# Side-chain swaps in a minibinder against a Spirochaetaceae DUF1878 family protein

Target, possibly one domain of the full protein: MTDKKRLFIKILKVELEETREDTLLLIEIYKSRYTNREIRQYVQLENEALLEREMHCLDKMVPELEKFPIDEYEDKDSFIQGLSVFLKSFVEENQFPKAVFLLAERKIQKVVKYIY

Starting binder, 93 residues: MKEKRKKIVEKFAGIVENSDYEPLDQFIFDVFFLRTFLDAGYLKFAKRIAEDVLDSLEDLAEKMKKEGLEKYEDVYKELKEFAKELLKVLEES

Predicted complex (target, then binder):
């Protein structure tokens, strides 16, 4: 029980870290295109700003998962629901975009399929 | 091939960006990933994103059924068809 919950959090962190790495690559692509004169600066800055908001949320969300009290949940359904509420509250309290919470919830469901 | 995958992604993006069904906002960043990775030639990354999108659309269908949101069924079917078509094109490359 607790070992599956710890594994769940570990795998979820990996999924969120992969998304973060994808976001960094996109930021680098836009910077390269601007440097190579393939796009105008306003295109690079607008897209980079949105991606940096997402990345900033993910940067804080991964360590925030260490604060989630996995031992307070007895069964799978309560654990998953509690985790979803925890991340939703984190996103709302820090005024991050709701779309990042929806993406994180999508990753939770992906990990449910892997473990359970 | 490049123009075909771009057309598919722009149709997908149009549905995600213009729908009033809030749970589709989960795909906003996938639109950015798909547009950029495909245009830059990162086809392996684009394929992974498209596979994840298709899997997530299956989960969304289950949620819509449980919540009785049949009015969005046509939107879901269109997104699913675009995701399948994109994967098919990427696998042919």
């Amino acid at each position: 029980m607790t070992d599956k919950k710890r594994l769940f959090i570990k795998i979820l962190k990996v999924e969120l870290e992969e998304t973060r790495e994808d976001t960094l690559l996109l930021i680098e692509i836009y910077k390269s295109r601007y440097t190579n004169r393939e796009i105008r600066q306003y295109v690079q800055l607008e897209n980079e700003a949105l991606l940096e908001r997402e990345m900033h949320c993910l940067d804080k969300m991964v360590p925030e998962l260490e604060k989630f009290p996995i031992d307070e949940y007895e069964d799978k359904d309560s654990f998953i629901q509690g985790l979803s509420v925890f991340l939703k509250s984190f996103v709302e309290e820090n005024q991050f975009p709701k779309a990042v919470f929806l993406l994180a919830e999508r990753k939770i469901q992906k990990v449910v399929k892997y473990i359970y | 091939m490049k123009e075909k995958r771009k057309k598919i992604v722009e149709k997908f993006a149009g549905i995600v960006e213009n729908s009033d069904y809030e749970p589709l906002d989960q795909f906003i960043f996938d639109v950015f990933f798909l547009r950029t990775f495909l245009d830059a030639g990162y086809l392996k990354f684009a394929k992974r994103i498209a596979e994840d999108v298709l899997d997530s659309l299956e989960d969304l269908a289950e949620k819509m059924k449980k919540e009785g949101l049949e009015k969005y069924e046509d939107v879901y079917k269109e997104l699913k068809e675009f995701a399948k078509e994109l994967l098919k094109v990427l696998e042919e490359s």

The site lay on the target's helices, where nonpolar L25, L26, I29, L50, A99 and V100 sat between acidic E18, D22 and E54 and basic R33, K98, R106, K107, K110 and K113. The binder met it mainly with helices 2 and 3. All structures and binding outcomes here are predictions, with no experiment behind them. Each round was built on the best design so far, called the parent sequence.

## Round 1: F27→K and D52→S

Binder F27 rested against target R106, and binder D52 formed salt bridges with target K107 and K110. These swaps versus the parent sequence: much weaker predicted binding. The variant could not be placed reliably. Adding a positive charge and removing a negative one probably suited this basic patch poorly.

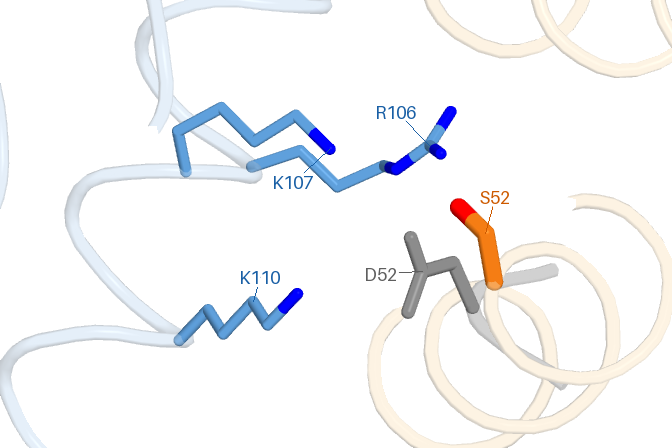
D52→S overlaid on the parent pose near target R106, K107 and K110, with the old side chain gray, the new one orange and target residues blue. Only one of the repeated predictions is pictured each time, with dashes for its possible hydrogen bonds; the description keeps to bonds found in a majority of the models.

## Round 2: F37→W and R48→W

Binder F37 lay against target D22, L25, L26 and I29, while binder R48 paired with target E18 and D22. The computed binding call was a large loss. No dependable binding geometry emerged. Tryptophan cannot replace arginine's salt bridges, and its bulk may also have crowded position 37.

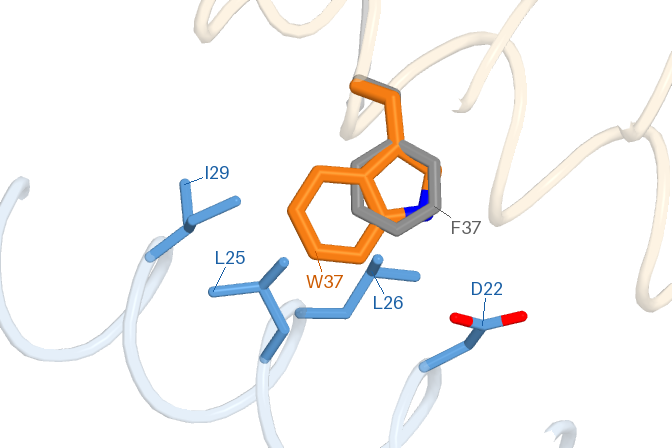
F37→W overlaid on the parent pose beside target D22, L25, L26 and I29.

## Round 3: F29→Y and F37→Y

Binder F29 contacted target L50, E54, A99, V100 and L103, and binder F37 sat by target L25, L26 and I29. With both tyrosines, the binder was predicted to bind about as before. Binder Y29 lost target L50 and L103, while binder Y37 lost target I29 but hydrogen-bonded to target D22. The new bond may have offset the lost packing. Neither swap was kept.

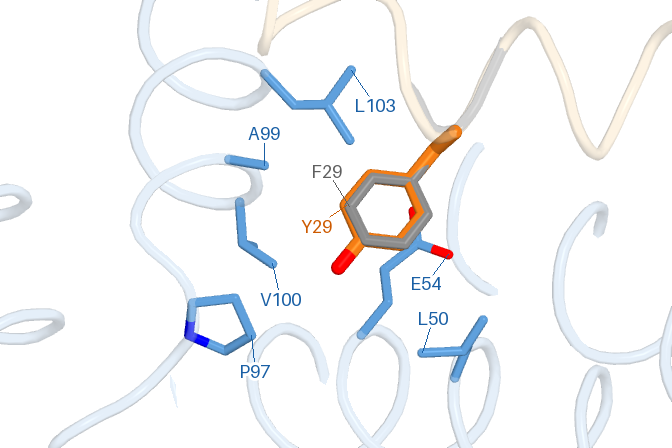
F29→Y among target L50, E54, A99, V100 and L103.

## Round 4: F27→Y and D39→E

Binder F27 leaned on target R106, and binder D39 formed a salt bridge with target R33. Relative to the parent sequence, the pair strengthened the modelled association, and both were carried forward.

Both contacts persisted, and the longer E39 also lay along target R33, perhaps fitting it better. Elsewhere, binder D52 gained a salt bridge to target R106, binder S56 lost its hydrogen bond to that arginine, and binder D55 gained a backbone hydrogen bond with target K113. Neither swap could be credited alone.

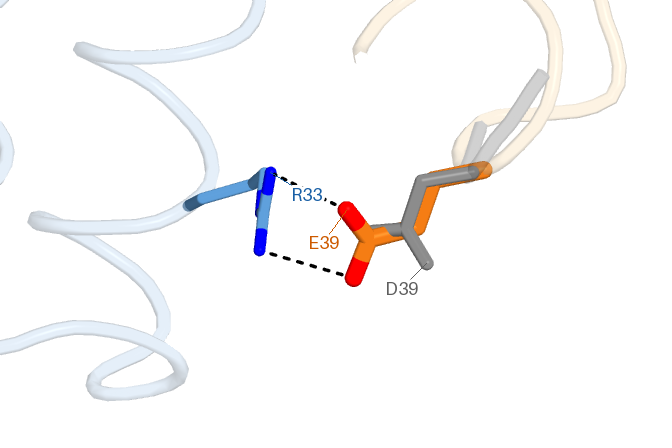
D39→E beside target R33.

## Round 5: F45→N and L69→A

Binder F45 touched target L25, whereas L69, in a binder loop, had no lasting target contact. This pair versus the parent sequence: stronger predicted binding. Binder N45 only grazed target D22 and L25, and A69 stayed clear, so the contacts did not explain the gain. Both swaps were retained.

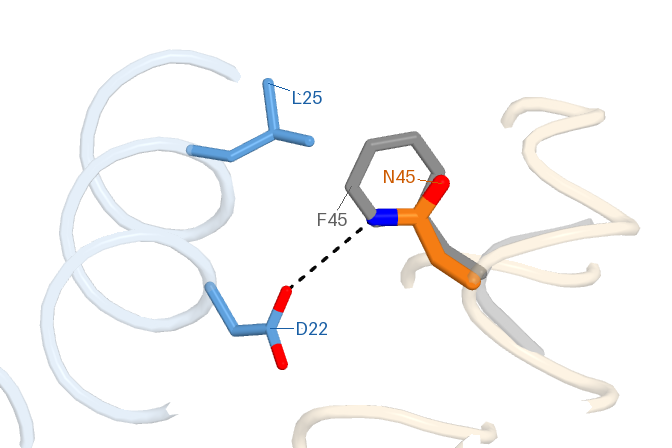
F45→N near target D22 and L25.

## Round 6: Y27→W and F33→E

Binder Y27 lay against target R106, and binder F33 against target T19, D22, T23 and L26. The predicted binding call was a loss. W27 still met the arginine, but E33 kept only its packing with target L26 and brought a negative charge near target D22. Lost packing and repulsion were plausible causes.

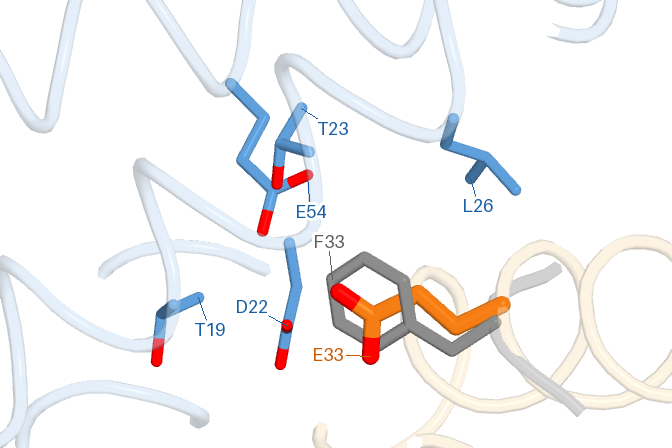
F33→E among target T19, D22, T23, L26 and E54.

## Round 7: Q26→D and I28→E

Binder Q26 contacted target L102 and R106, with a backbone hydrogen bond to the latter, and binder I28 brushed target A99. With these swaps, the binder was expected to bind less avidly. D26 retained only target L102, and E28 made no stable contact. Binder E22 also lost its salt bridge to target K98, and binder F32 moved from target L50 toward L26 and Y30. The new acids apparently unsettled helix 2's fit.

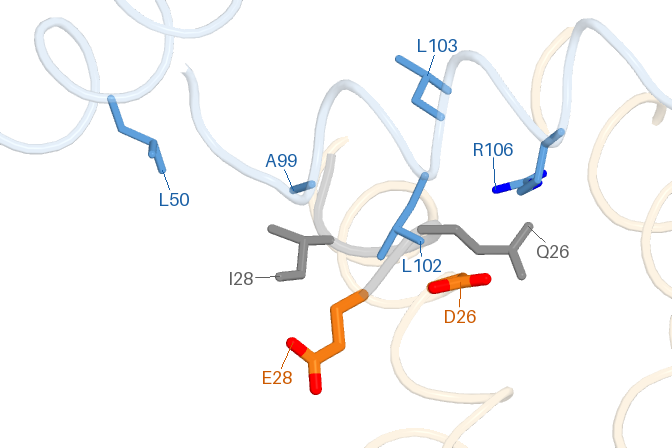
Q26→D and I28→E near target A99, L102 and R106.

## Round 8: L54→N and L87→K

Neither binder leucine, in helices 3 and 4 respectively, touched the target consistently. Relative to the parent sequence, the swaps strengthened the predicted association, and both were carried forward. The new residues also stayed off the target, although binder E22 gained packing against target K98. Any benefit was presumably indirect.

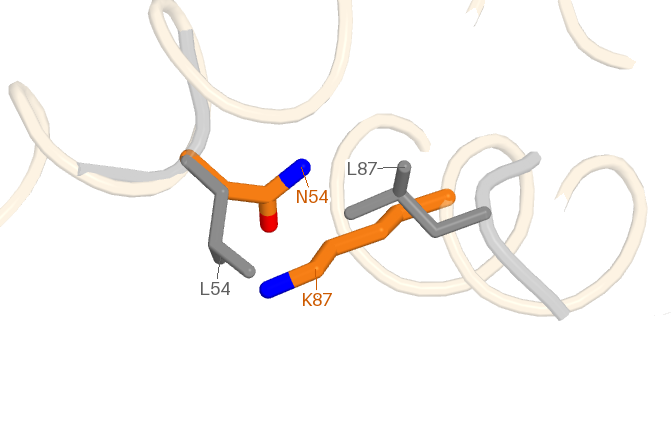
L54→N and L87→K, with no target residue close enough to draw.

## Round 9: I28→L and F37→W

Binder I28 skimmed target A99, and binder F37 contacted target D22, L25, L26 and I29. These swaps versus the parent sequence: far weaker computed binding. Both new residues kept those partners, though binder F32 lost target L51. The contacts explained little. Tryptophan at 37 also featured in round 2, suggesting excess bulk, but it was never tested alone.

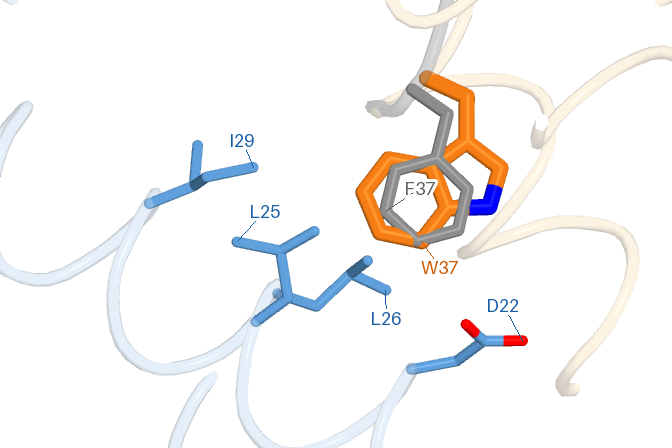
F37→W against target D22, L25, L26 and I29.

## Round 10: Y42→F and D55→V

Binder loop residue Y42 covered target L25 and I29, and binder D55 had a backbone hydrogen bond with target K113. The modelled binding call was a loss. F42 kept the same partners, while V55 scarcely reached the lysine. Losing that bond and a nearby negative charge seemed the likelier cause.

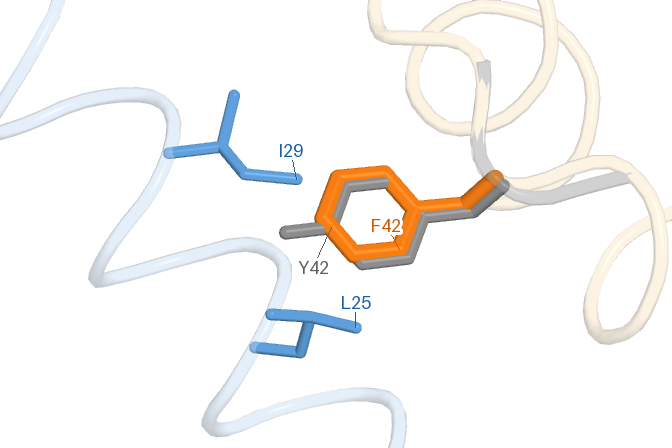
Y42→F beside target L25 and I29.

## Round 11: F33→Y and N45→L

Binder F33 contacted target T19, D22, T23 and L26, while binder N45 grazed target D22 and L25. With these swaps, the binder was expected to bind much as before. Y33 gave up target T19 but hydrogen-bonded to target T23 and E54, possibly an even trade. L45 remained peripheral. The parent sequence was retained.

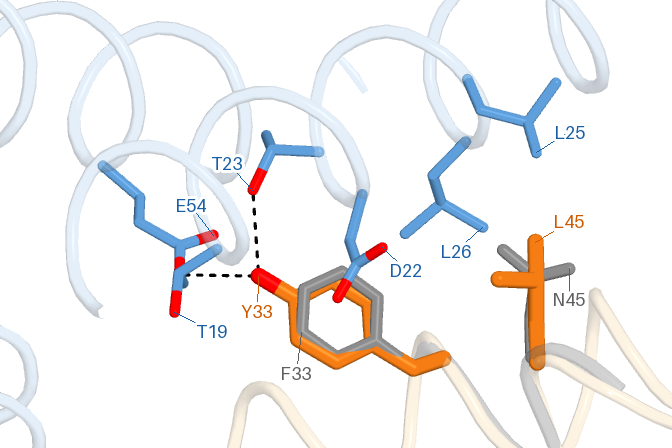
F33→Y and N45→L near target T19, D22, T23, L25, L26 and E54.

## Round 12: Q26→K and F32→P

Binder Q26 met target L102 and R106, and binder F32 now lay against target N47, L50 and L51. Relative to the parent sequence, the pair greatly weakened the predicted association. K26 kept only the backbone hydrogen bond to target R106, and P32 merely brushed target L26. Binder E22, F29 and F33 also lost packing. Proline probably distorted helix 2, and lysine may have been repelled by the arginine.

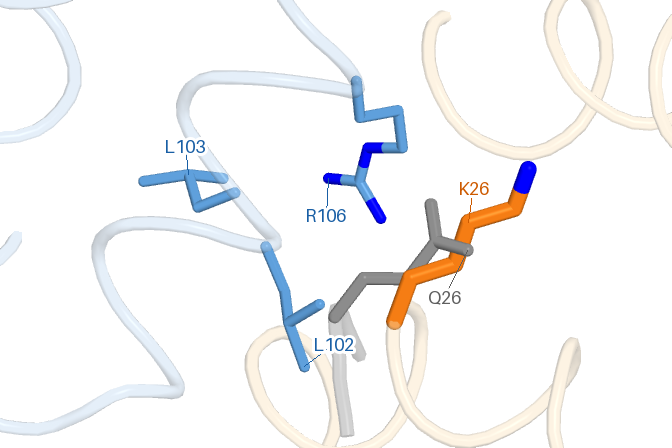
Q26→K near target L102, L103 and R106.

## Round 13: F32→M and N45→F

Binder F32 contacted target N47, L50 and L51, and binder N45 lightly touched target D22 and L25. This pair versus the parent sequence: roughly equivalent predicted binding. M32 kept the ring's partners, suggesting that a flexible nonpolar chain could serve there. F45 regained target L25 without evident benefit. Neither swap was adopted.

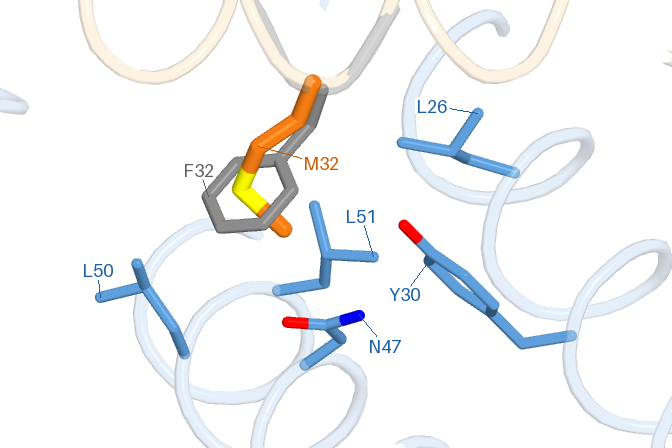
F32→M near target N47, L50 and L51.

## Round 14: E22→Y and A40→P

Binder E22 formed a salt bridge with target K98, and binder A40 just reached target I29 and R33. The computed binding call was a large loss. Neither replacement held a target contact, and the binder shifted: its T36 lost a hydrogen bond to target Y30, and its F37 left target L26. The missing salt bridge and a helix-disrupting proline could each have contributed.

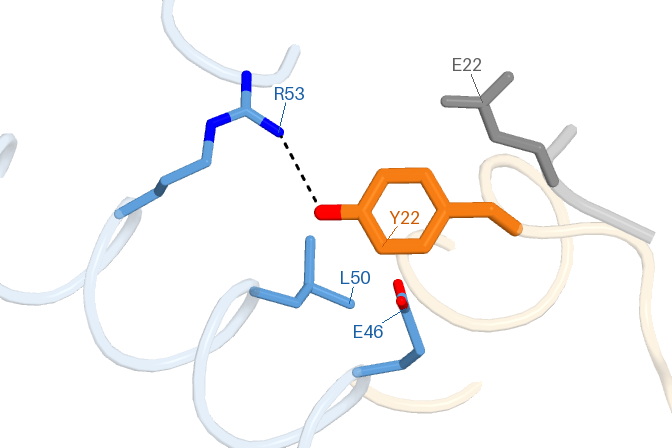
E22→Y with the old binder overlaid on the new pose, near target E46, L50 and R53.

## Round 15: F29→Y and D30→E

Binder F29 contacted target L50, E54, A99 and V100, and binder D30 paired with target R106. With these swaps, the model suggested less avid binding. E30 kept the salt bridge, Y29 exchanged target L50 for L103, and binder F32 lost target L51. Since Y29 had appeared in round 3 without a net penalty, the longer acid may have mattered, although the backgrounds differed.

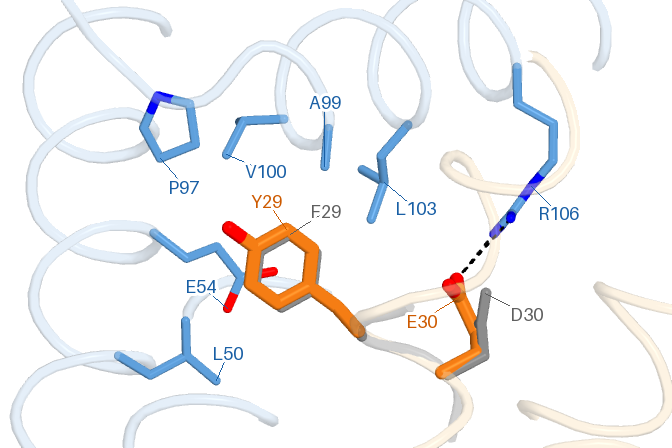
F29→Y and D30→E near target L50, E54, A99, V100, L103 and R106.

## Round 16: R48→W and D52→P

Binder R48 formed salt bridges with target E18 and D22. Binder D52 did so with target K107 and K110, despite lying near acidic target E15 and E18. Relative to the parent sequence, the swaps sharply weakened the modelled association. The binder's position became uncertain, probably because both charges were removed and proline interrupted helix 3.

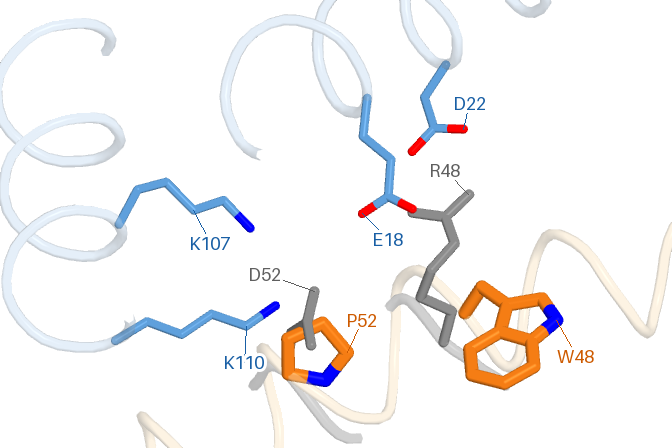
R48→W and D52→P overlaid on the parent pose near target E18, D22, K107 and K110.

## Round 17: F29→W and T36→I

Binder F29 sat among target L50, E54, A99 and V100. Binder T36 touched target L26 and I29 and hydrogen-bonded to target Y30. These swaps versus the parent sequence: weaker predicted binding. W29 left target L50, A99 and V100 for T19, L58 and L103, and hydrogen-bonded to target E54. I36 contacted target Y30 but lacked a hydroxyl to bond with it. The new contacts apparently failed to repay those lost.

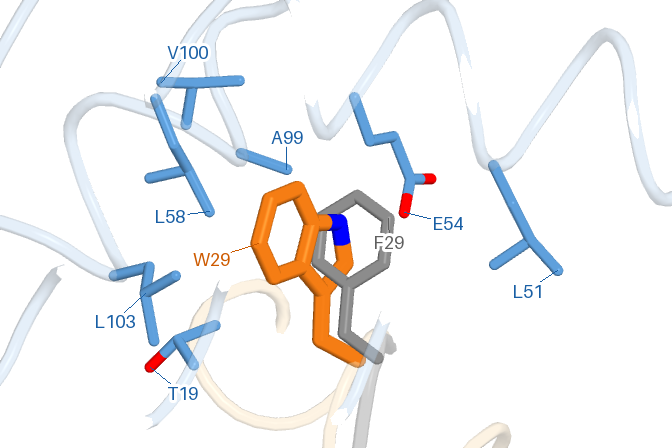
F29→W among target T19, E54, L58, A99, V100 and L103.

## Round 18: D30→E and D55→W

Binder D30 paired with target R106, and binder D55 had its backbone hydrogen bond with target K113. The predicted binding call was a large loss. E30 kept the salt bridge, W55 lay against target K110 and K113 without the hydrogen bond, and binder F32 again lost target L51. Together with rounds 10 and 15, this suggested that both aspartates mattered, though neither was changed alone.

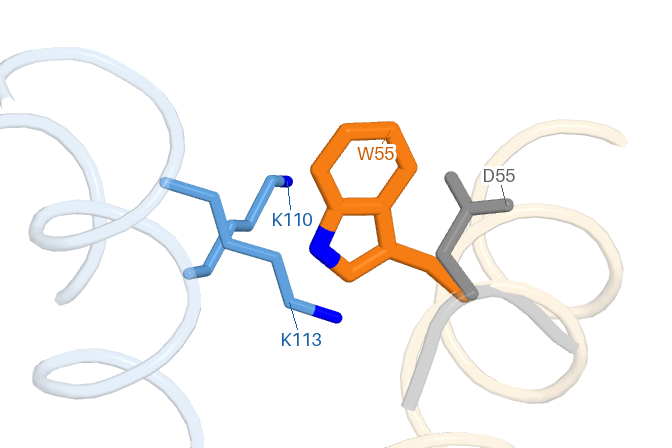
D55→W beside target K110 and K113.

## The final design

The best design came from round 8 and carried F27→Y, D39→E, F45→N, L54→N, L69→A and L87→K. It was predicted to bind far better than the start, with a confidently modelled interface.

Final binder: MKEKRKKIVEKFAGIVENSDYEPLDQYIFDVFFLRTFLEAGYLKNAKRIAEDVNDSLEDLAEKMKKEGAEKYEDVYKELKEFAKELKKVLEES

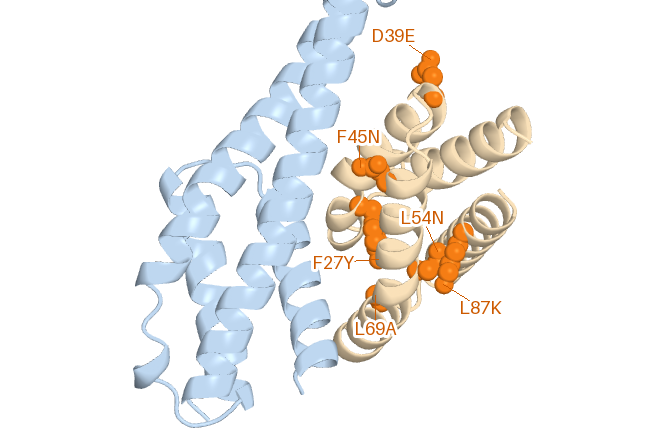
The final complex, with the target pale blue, the binder pale orange and side chains differing from the start as orange spheres.

## What the predictions favored

Because swaps came in pairs, single-position preferences remained inferences. The predictions favored a nonpolar face on binder helix 2: F29 against target L50, A99 and V100, F32 against target L50 and L51, and F33 and F37 around target L26. Binder Y42 covered target L25 and I29, and binder T36 offered a hydroxyl to target Y30. Methionine at binder 32 and tyrosine at 33 or 37 appeared tolerable, and position 45 needed no ring.

Around this face, the favored binder matched the target's charges: E22 with target K98, D30 with target R106, E39 with target R33, R48 with target E18 and D22, D52 with target K107 and K110, and D55 and D59 by target K113. Binder Q26 and an aromatic residue at 27 flanked target R106.

The predictions disfavored variants that removed those charges, put lysine near target R106 or an acid at binder 33, lengthened binder D30, placed tryptophan at binder 29 or 37, or introduced proline into the contacting helices.